Nanobody variants against a Sphingomonadales TonB C-terminal domain-containing protein

The target was a TonB C-terminal domain-containing protein from Sphingomonadales.

Target sequence: MPRTSQSPAAEAPQAYGPAFTPAPGDTPQIAGSGPNGEPLYAARWYRRPYDDELAGYLSTAQGPGWGLIDCRTAPDFRVEDCVVVGESPRGSGLGKAVQAAAWQFKVRPPQRGGRPMVGEWVRIRIDYQLRPRANRFEG

Starting nanobody, numbered sequentially along the chain: QVQLQESGGGLVQAGGSLRLSCAVSGISVSDNFVYWYRQAPGKQRELVAIIADNGRTYYADSAKGRFTISRDNTKNTVYLQMDNLKPEDTAVYYCNAPVNGRLYWGQGTQVTVSS

Here is the predicted structure of the unmutated complex.
Amino acid sequence: MPRTSQSPAAEAPQAYGPAFTPAPGDTPQIAGSGPNGEPLYAARWYRRPYDDELAGYLSTAQGPGWGLIDCRTAPDFRVEDCVVVGESPRGSGLGKAVQAAAWQFKVRPPQRGGRPMVGEWVRIRIDYQLRPRANRFEG
Amino acid sequence: QVQLQESGGGLVQAGGSLRLSCAVSGISVSDNFVYWYRQAPGKQRELVAIIADNGRTYYADSAKGRFTISRDNTKNTVYLQMDNLKPEDTAVYYCNAPVNGRLYWGQGTQVTVSS
């Protein structure tokens, strides 16, 4: 059965409001969850992937389109344990291509109260646009 | 447990050929991306070739027209056929597989191309 909405237990609307006031540097939690119901955060690049880090992987898929993965943040701005959560077009292979490239990603861990929360889950989207041979991949 | 083991490296004269093998266990090569990277002394690691789970391939500019990545699903093995080798192809070649966001590496096999 697919997950159809946000985490059922964590998103009660009746008392919605911060139990804490988010600090300016706090990473927003987003709808949805990691594979085992973990809190899910917006991804922030430490360094955006270079075109040559992506082009080989994405060219094996049937783009243009996008791939969407959820990954656990790891030391040294790495991500691990990435799972495919979506792709467009359906059946394109873009999700798996993004997942295959993810070992190269440099992602800041989510932050709360000024502290990095290594091990927390982030959602990463990579857009793949087909351009003439002389152009750059942009993700 | 995913393991990758490279073999087939060696010393070869310029213009020659080698075939590298990557024996894979713990996953199926038909269901996963497998790549070859290489690293020459004092240089950064560079991508050589990719074979995707769907069988499509990608080659770096330095490899196009000379190298061919392939796989044998019954032996669960990925190959890199390297033809018309040049001294600048001298490097340790690594077979890699990213599985569930983790990157698995082999130990590497040395390729040395003499002029």

All structures were modeled, so every effect on binding should be read as a prediction rather than a measurement.

The replacement D53F in the binder's CDR2 left predicted affinity about the same. Asp53 had formed a salt bridge with target Lys96, whereas Phe53 lay against that lysine and target Gly93. Binder Tyr37 also lost its hydrogen bond to target Tyr57. The new packing may have offset the polar losses. The starting sequence remained the working design.

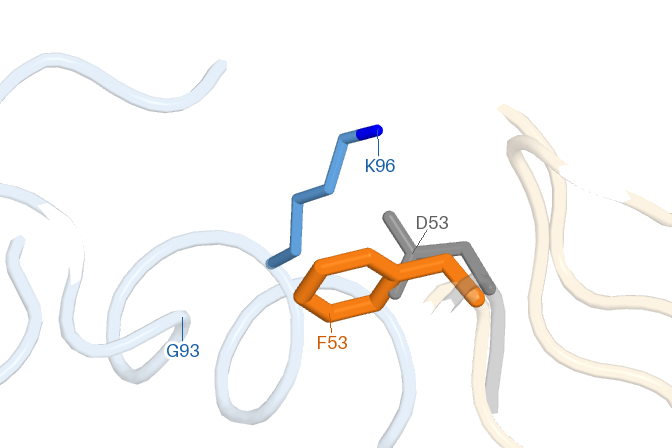
D53F beside target Gly93 and Lys96, with the old side chain gray, the new one orange and target residues blue. These views use one predicted model apiece and draw its polar contacts as dashes; some don't hold up in repeat predictions, and the text doesn't count them.

With N100D, R102K and L103S together in CDR3, predicted binding was far weaker. Binder Arg102 had paired with target Asp81, Leu103 had rested on target Trp103, and Asn100 had only grazed target residues 80 to 82. The variant could not be placed reliably and was dropped. An aspartate near target Glu80 and Asp81 might have been repelled, but no single replacement could be blamed.

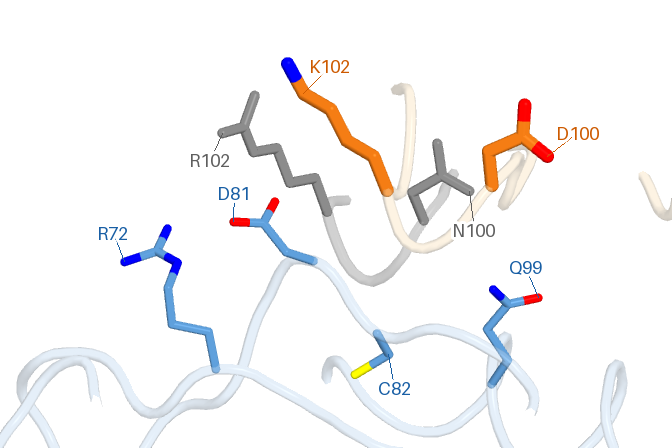
N100D and R102K with target Arg72, Asp81, Cys82 and Gln99.

Predicted affinity rose with N100G alone. Where the asparagine had made only marginal contact, Gly100 formed backbone-to-backbone hydrogen bonds with target loop residues Asp81 and Cys82, and binder Gly101 gained one with target Trp103. Removing the asparagine side chain may have let the main chains meet. This variant became the working design.

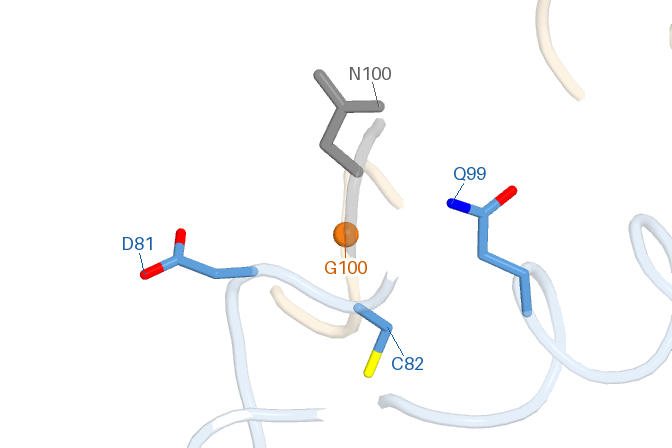
N100G with target Asp81, Cys82 and Gln99.

A variant combining F33L in CDR1 with G100L and G101V in CDR3 was predicted to bind far worse. Binder Phe33 had nestled among target Tyr57, Thr60, Lys96, Ala97 and Ala100, all in helices, and both glycines had supplied backbone hydrogen bonds. No dependable bound arrangement emerged, and the three effects could not be separated. None of the replacements was kept.

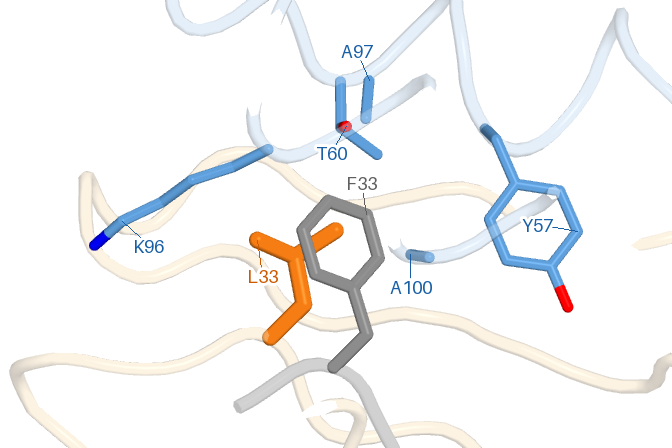
F33L with target Tyr57, Thr60, Lys96, Ala97 and Ala100.

After A52H in CDR2, predicted affinity fell sharply. The methyl group of Ala52 had sat against target Thr60, and with histidine the nanobody found no well-defined position. There was probably too little room for a ring, and alanine stayed.

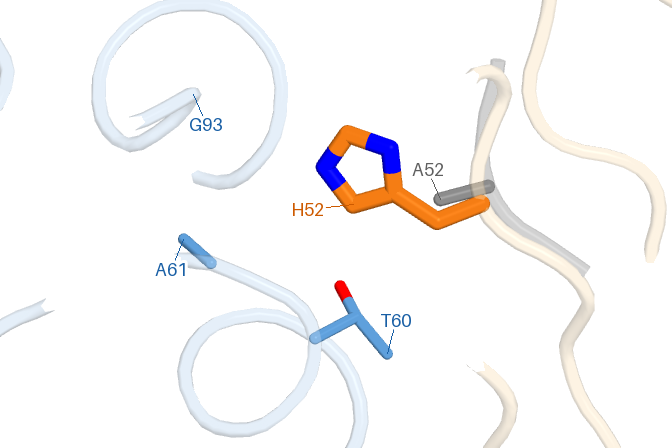
A52H with target Thr60, Ala61 and Gly93.

G101K in CDR3 made predicted binding much weaker. Gly101 had hydrogen-bonded to the backbone of target Trp103, while Lys101 bonded to that of target Asp81 and leaned on target Asp81 and Val83. The nanobody shifted, separating its Phe33 from target Thr60 and Ala97 and its Tyr35 from target Trp103. The new contacts apparently came at the expense of packing on the helices, so glycine was retained.

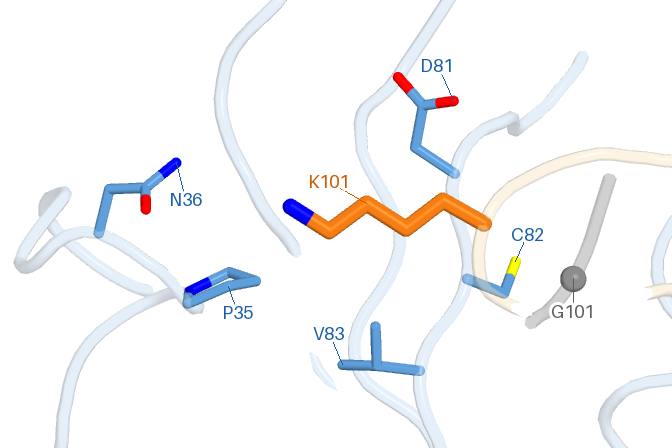
G101K near target Asp81, Cys82 and Val83, with the old binder laid onto the new pose.

Predicted affinity was lower with L103S on its own in CDR3. Serine still touched target Trp103, but a small polar group probably covered the indole less well than leucine had. Binder Trp105 and Ile50 gained contact with target Trp103 and Thr60, respectively, as binder Tyr35 and Phe33 lost those same partners. The working design kept Leu103.

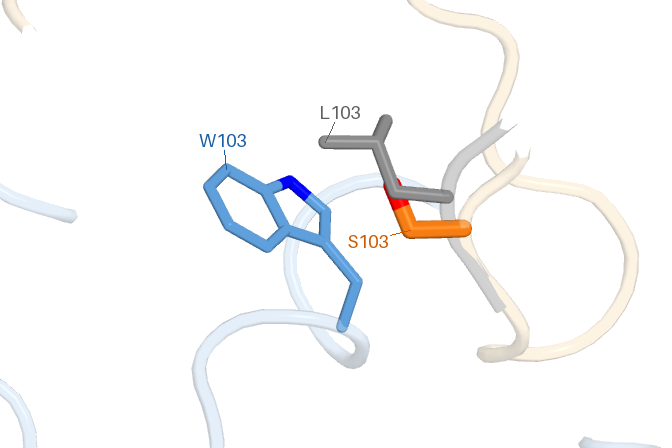
L103S with target Trp103.

The CDR2 variant I50F was predicted to bind much worse. Ile50 had fitted against Gly56 and Tyr57 on a target helix, where a larger, rigid ring may not have had space. No trustworthy complex was obtained to confirm this, and the variant was set aside.

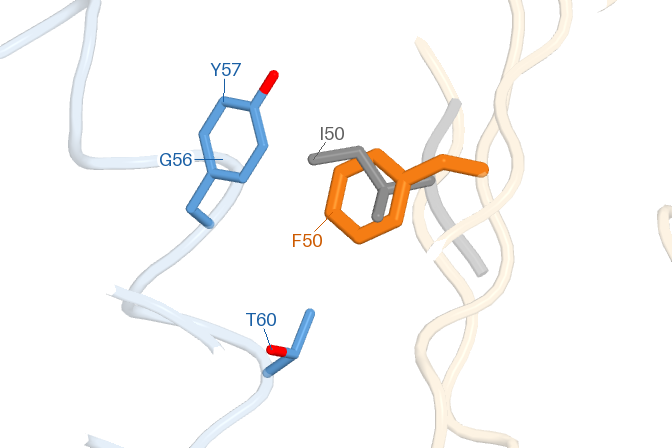
I50F with target Gly56, Tyr57 and Thr60.

Combining S30R and Y35F in CDR1 with L103I in CDR3 gave stronger predicted binding. Neither residue at position 30 made lasting contact. Phe35 stayed against target Tyr57 but lacked the tyrosine's hydrogen bond to the backbone of target Ala100 and its contact with target Trp103. Ile103 covered that tryptophan as leucine had, now joined by binder Trp105, and binder Arg102 settled against target Glu80. Binder Phe33 parted from target Thr60, and Gly101 lost its backbone bond. Credit could not be assigned among the replacements, and all three entered the working design.

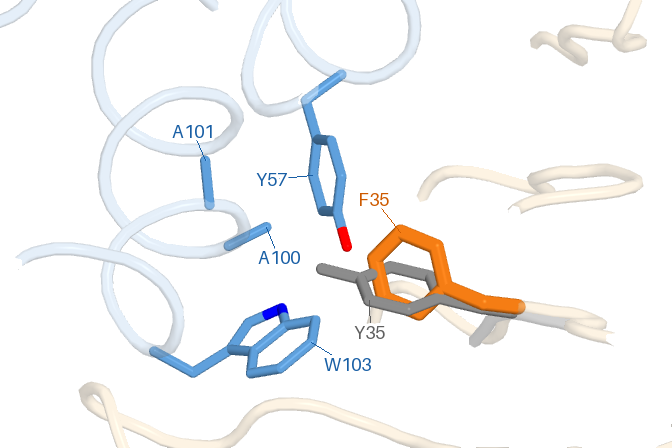
Y35F with target Tyr57, Ala100, Ala101 and Trp103.

With Y58N in CDR2, predicted affinity fell. Tyr58 had lain over target Gly56. Asn58 instead hydrogen-bonded to target Ser59 and, along with binder Leu47, touched target Phe137. A glycine leaves a flat patch on a helix, and covering it with a ring seemed worth more than these additions. Tyr58 stayed.

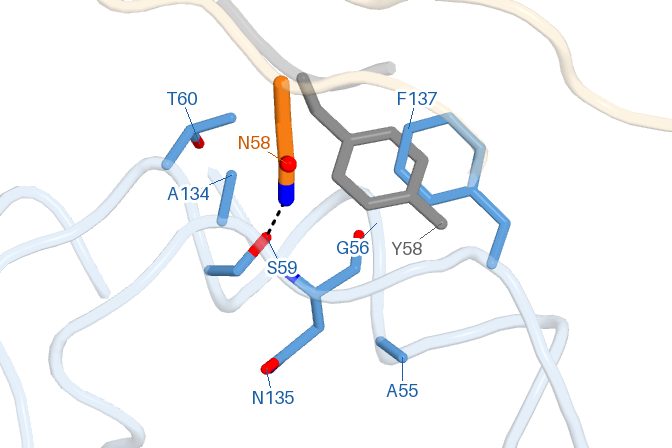
Y58N with target Gly56, Ser59 and Phe137.

F35R in CDR1 led to far lower predicted affinity. Phe35 had pressed against target Tyr57, while the arginine variant had no convincing placement and was discarded. Burying a charge beside the target's aromatic rings was a likely cost.

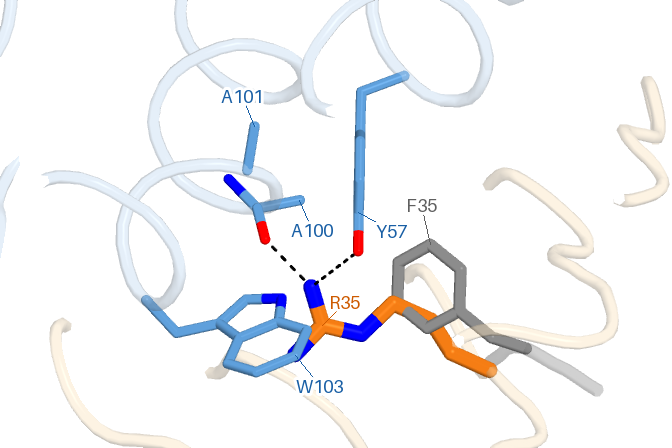
F35R with target Tyr57, Ala100, Ala101 and Trp103.

The variant carrying G100I in CDR3 was predicted to bind better. Ile100 only brushed target Asp81, without the glycine's backbone bonds to target Asp81 and Cys82, although binder Phe35 now reached target Trp103. These contacts did not readily explain the gain, but the outcome suggested that the position did not require glycine. Ile100 was carried forward.

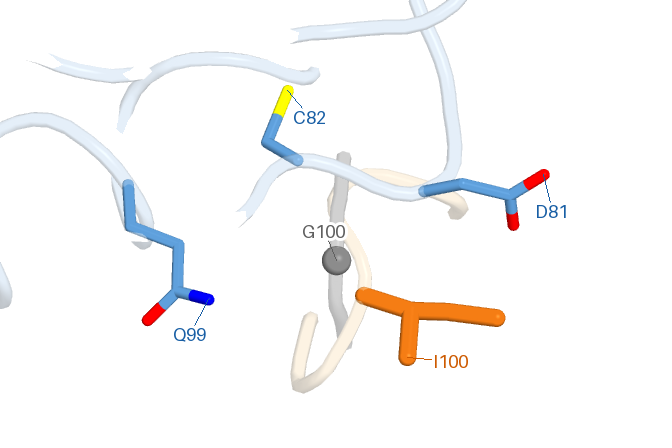
G100I with target Asp81, Cys82 and Gln99.

Predicted binding was far weaker after N54Y in CDR2. Asn54 had hydrogen-bonded to the backbone of target Thr60, and Tyr54 found no stable partner, though binder Ile50 and Asp53 gained packing with target Thr60 and Lys96, respectively. The bulky ring may have suited this loop poorly, as the contacts alone hardly accounted for so large a fall. Asn54 was retained.

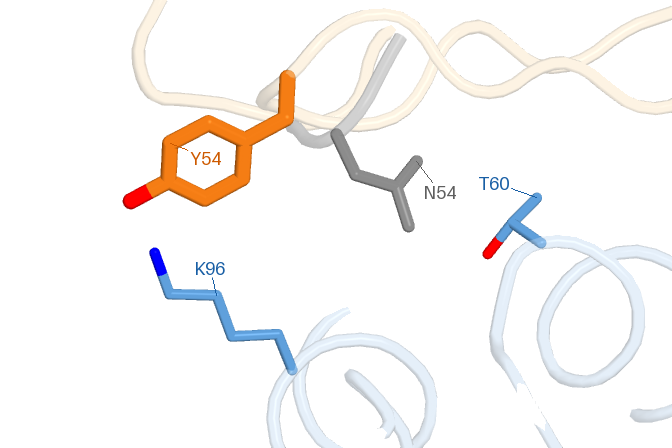
N54Y with target Thr60 and Lys96.

When F35G was made in CDR1, predicted affinity rose. Phe35 had touched target Tyr57 and Trp103, and Gly35 made no persistent contact. However, binder Pro98 now met target Tyr57, and Ile100 rested on target Asp81. Removing the ring may have allowed CDR3 to sit closer. This variant became the working design.

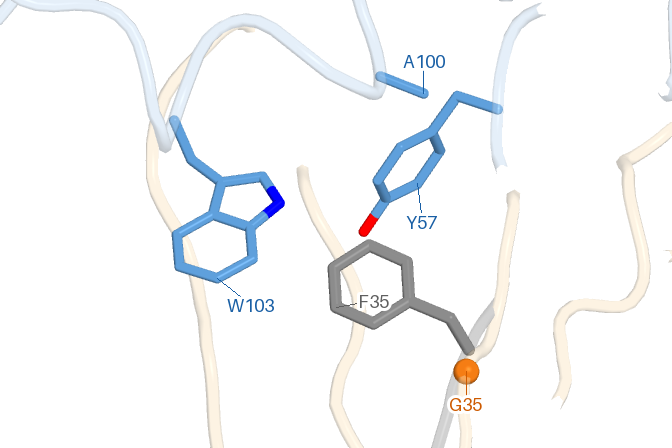
F35G with target Tyr57, Ala100 and Trp103.

Together, S28T in CDR1 and A52G and N54G in CDR2 left predicted binding essentially unchanged. Position 28 had no regular partner before or after. The glycines gave up contacts with target Thr60, already faint for Asn54, while binder Phe33 regained that threonine, perhaps compensating. The replacements were not adopted.

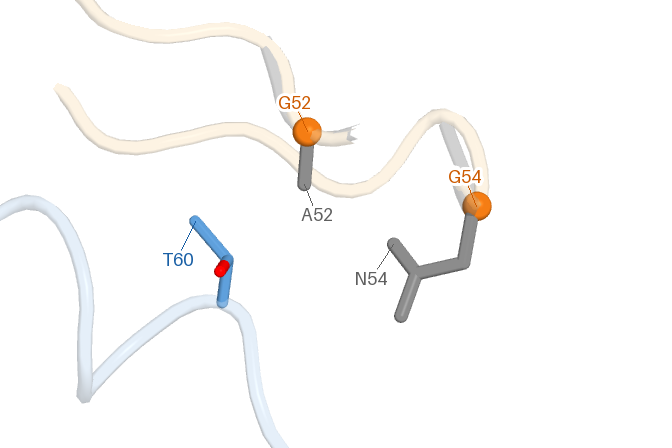
A52G and N54G with target Thr60.

The best design overall came from the F35G variant and differed from the start by S30R, Y35G, N100I and L103I. It was predicted to bind far better than the starting nanobody, and its interface was modeled with confidence.

Final sequence: QVQLQESGGGLVQAGGSLRLSCAVSGISVRDNFVGWYRQAPGKQRELVAIIADNGRTYYADSAKGRFTISRDNTKNTVYLQMDNLKPEDTAVYYCNAPVIGRIYWGQGTQVTVSS

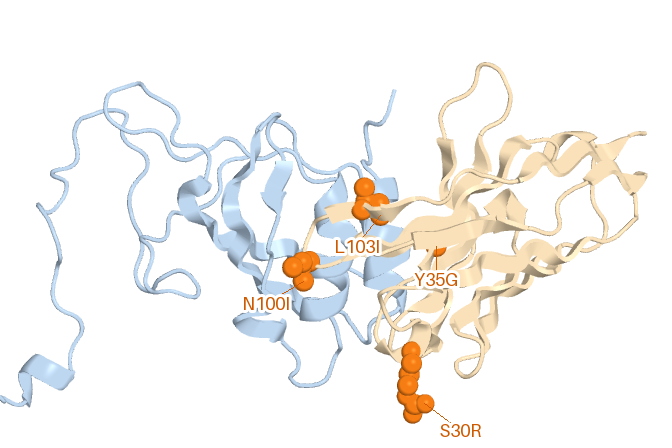
The whole final complex, with the target pale blue, the binder pale orange and side chains that differ from the start as orange spheres.

Overall, the predictions favored close nonpolar packing on the target's helices. An aromatic Phe33 and a compact Pro98 on the binder shared target Tyr57 and Ala100, while binder Ile50 and Tyr58 covered target Gly56. Binder Tyr37, Pro98, Trp105 and an aliphatic residue at 103 gathered around target Trp103. Polar contacts completed the interface: binder Asp53 and Arg102 formed salt bridges with target Lys96 and Glu80, respectively, although the former had appeared replaceable, and binder Tyr37 and Arg56 hydrogen-bonded to target Tyr57 and the Thr60 backbone. Glycine was preferred at binder position 35 and isoleucine at 100, whose backbone bonded to target Asp81 and Cys82 in the final model. The predictions disfavored larger rings at binder positions 50, 52 and 54, long positive side chains at 35 and 101, and small polar residues at 58 and 103.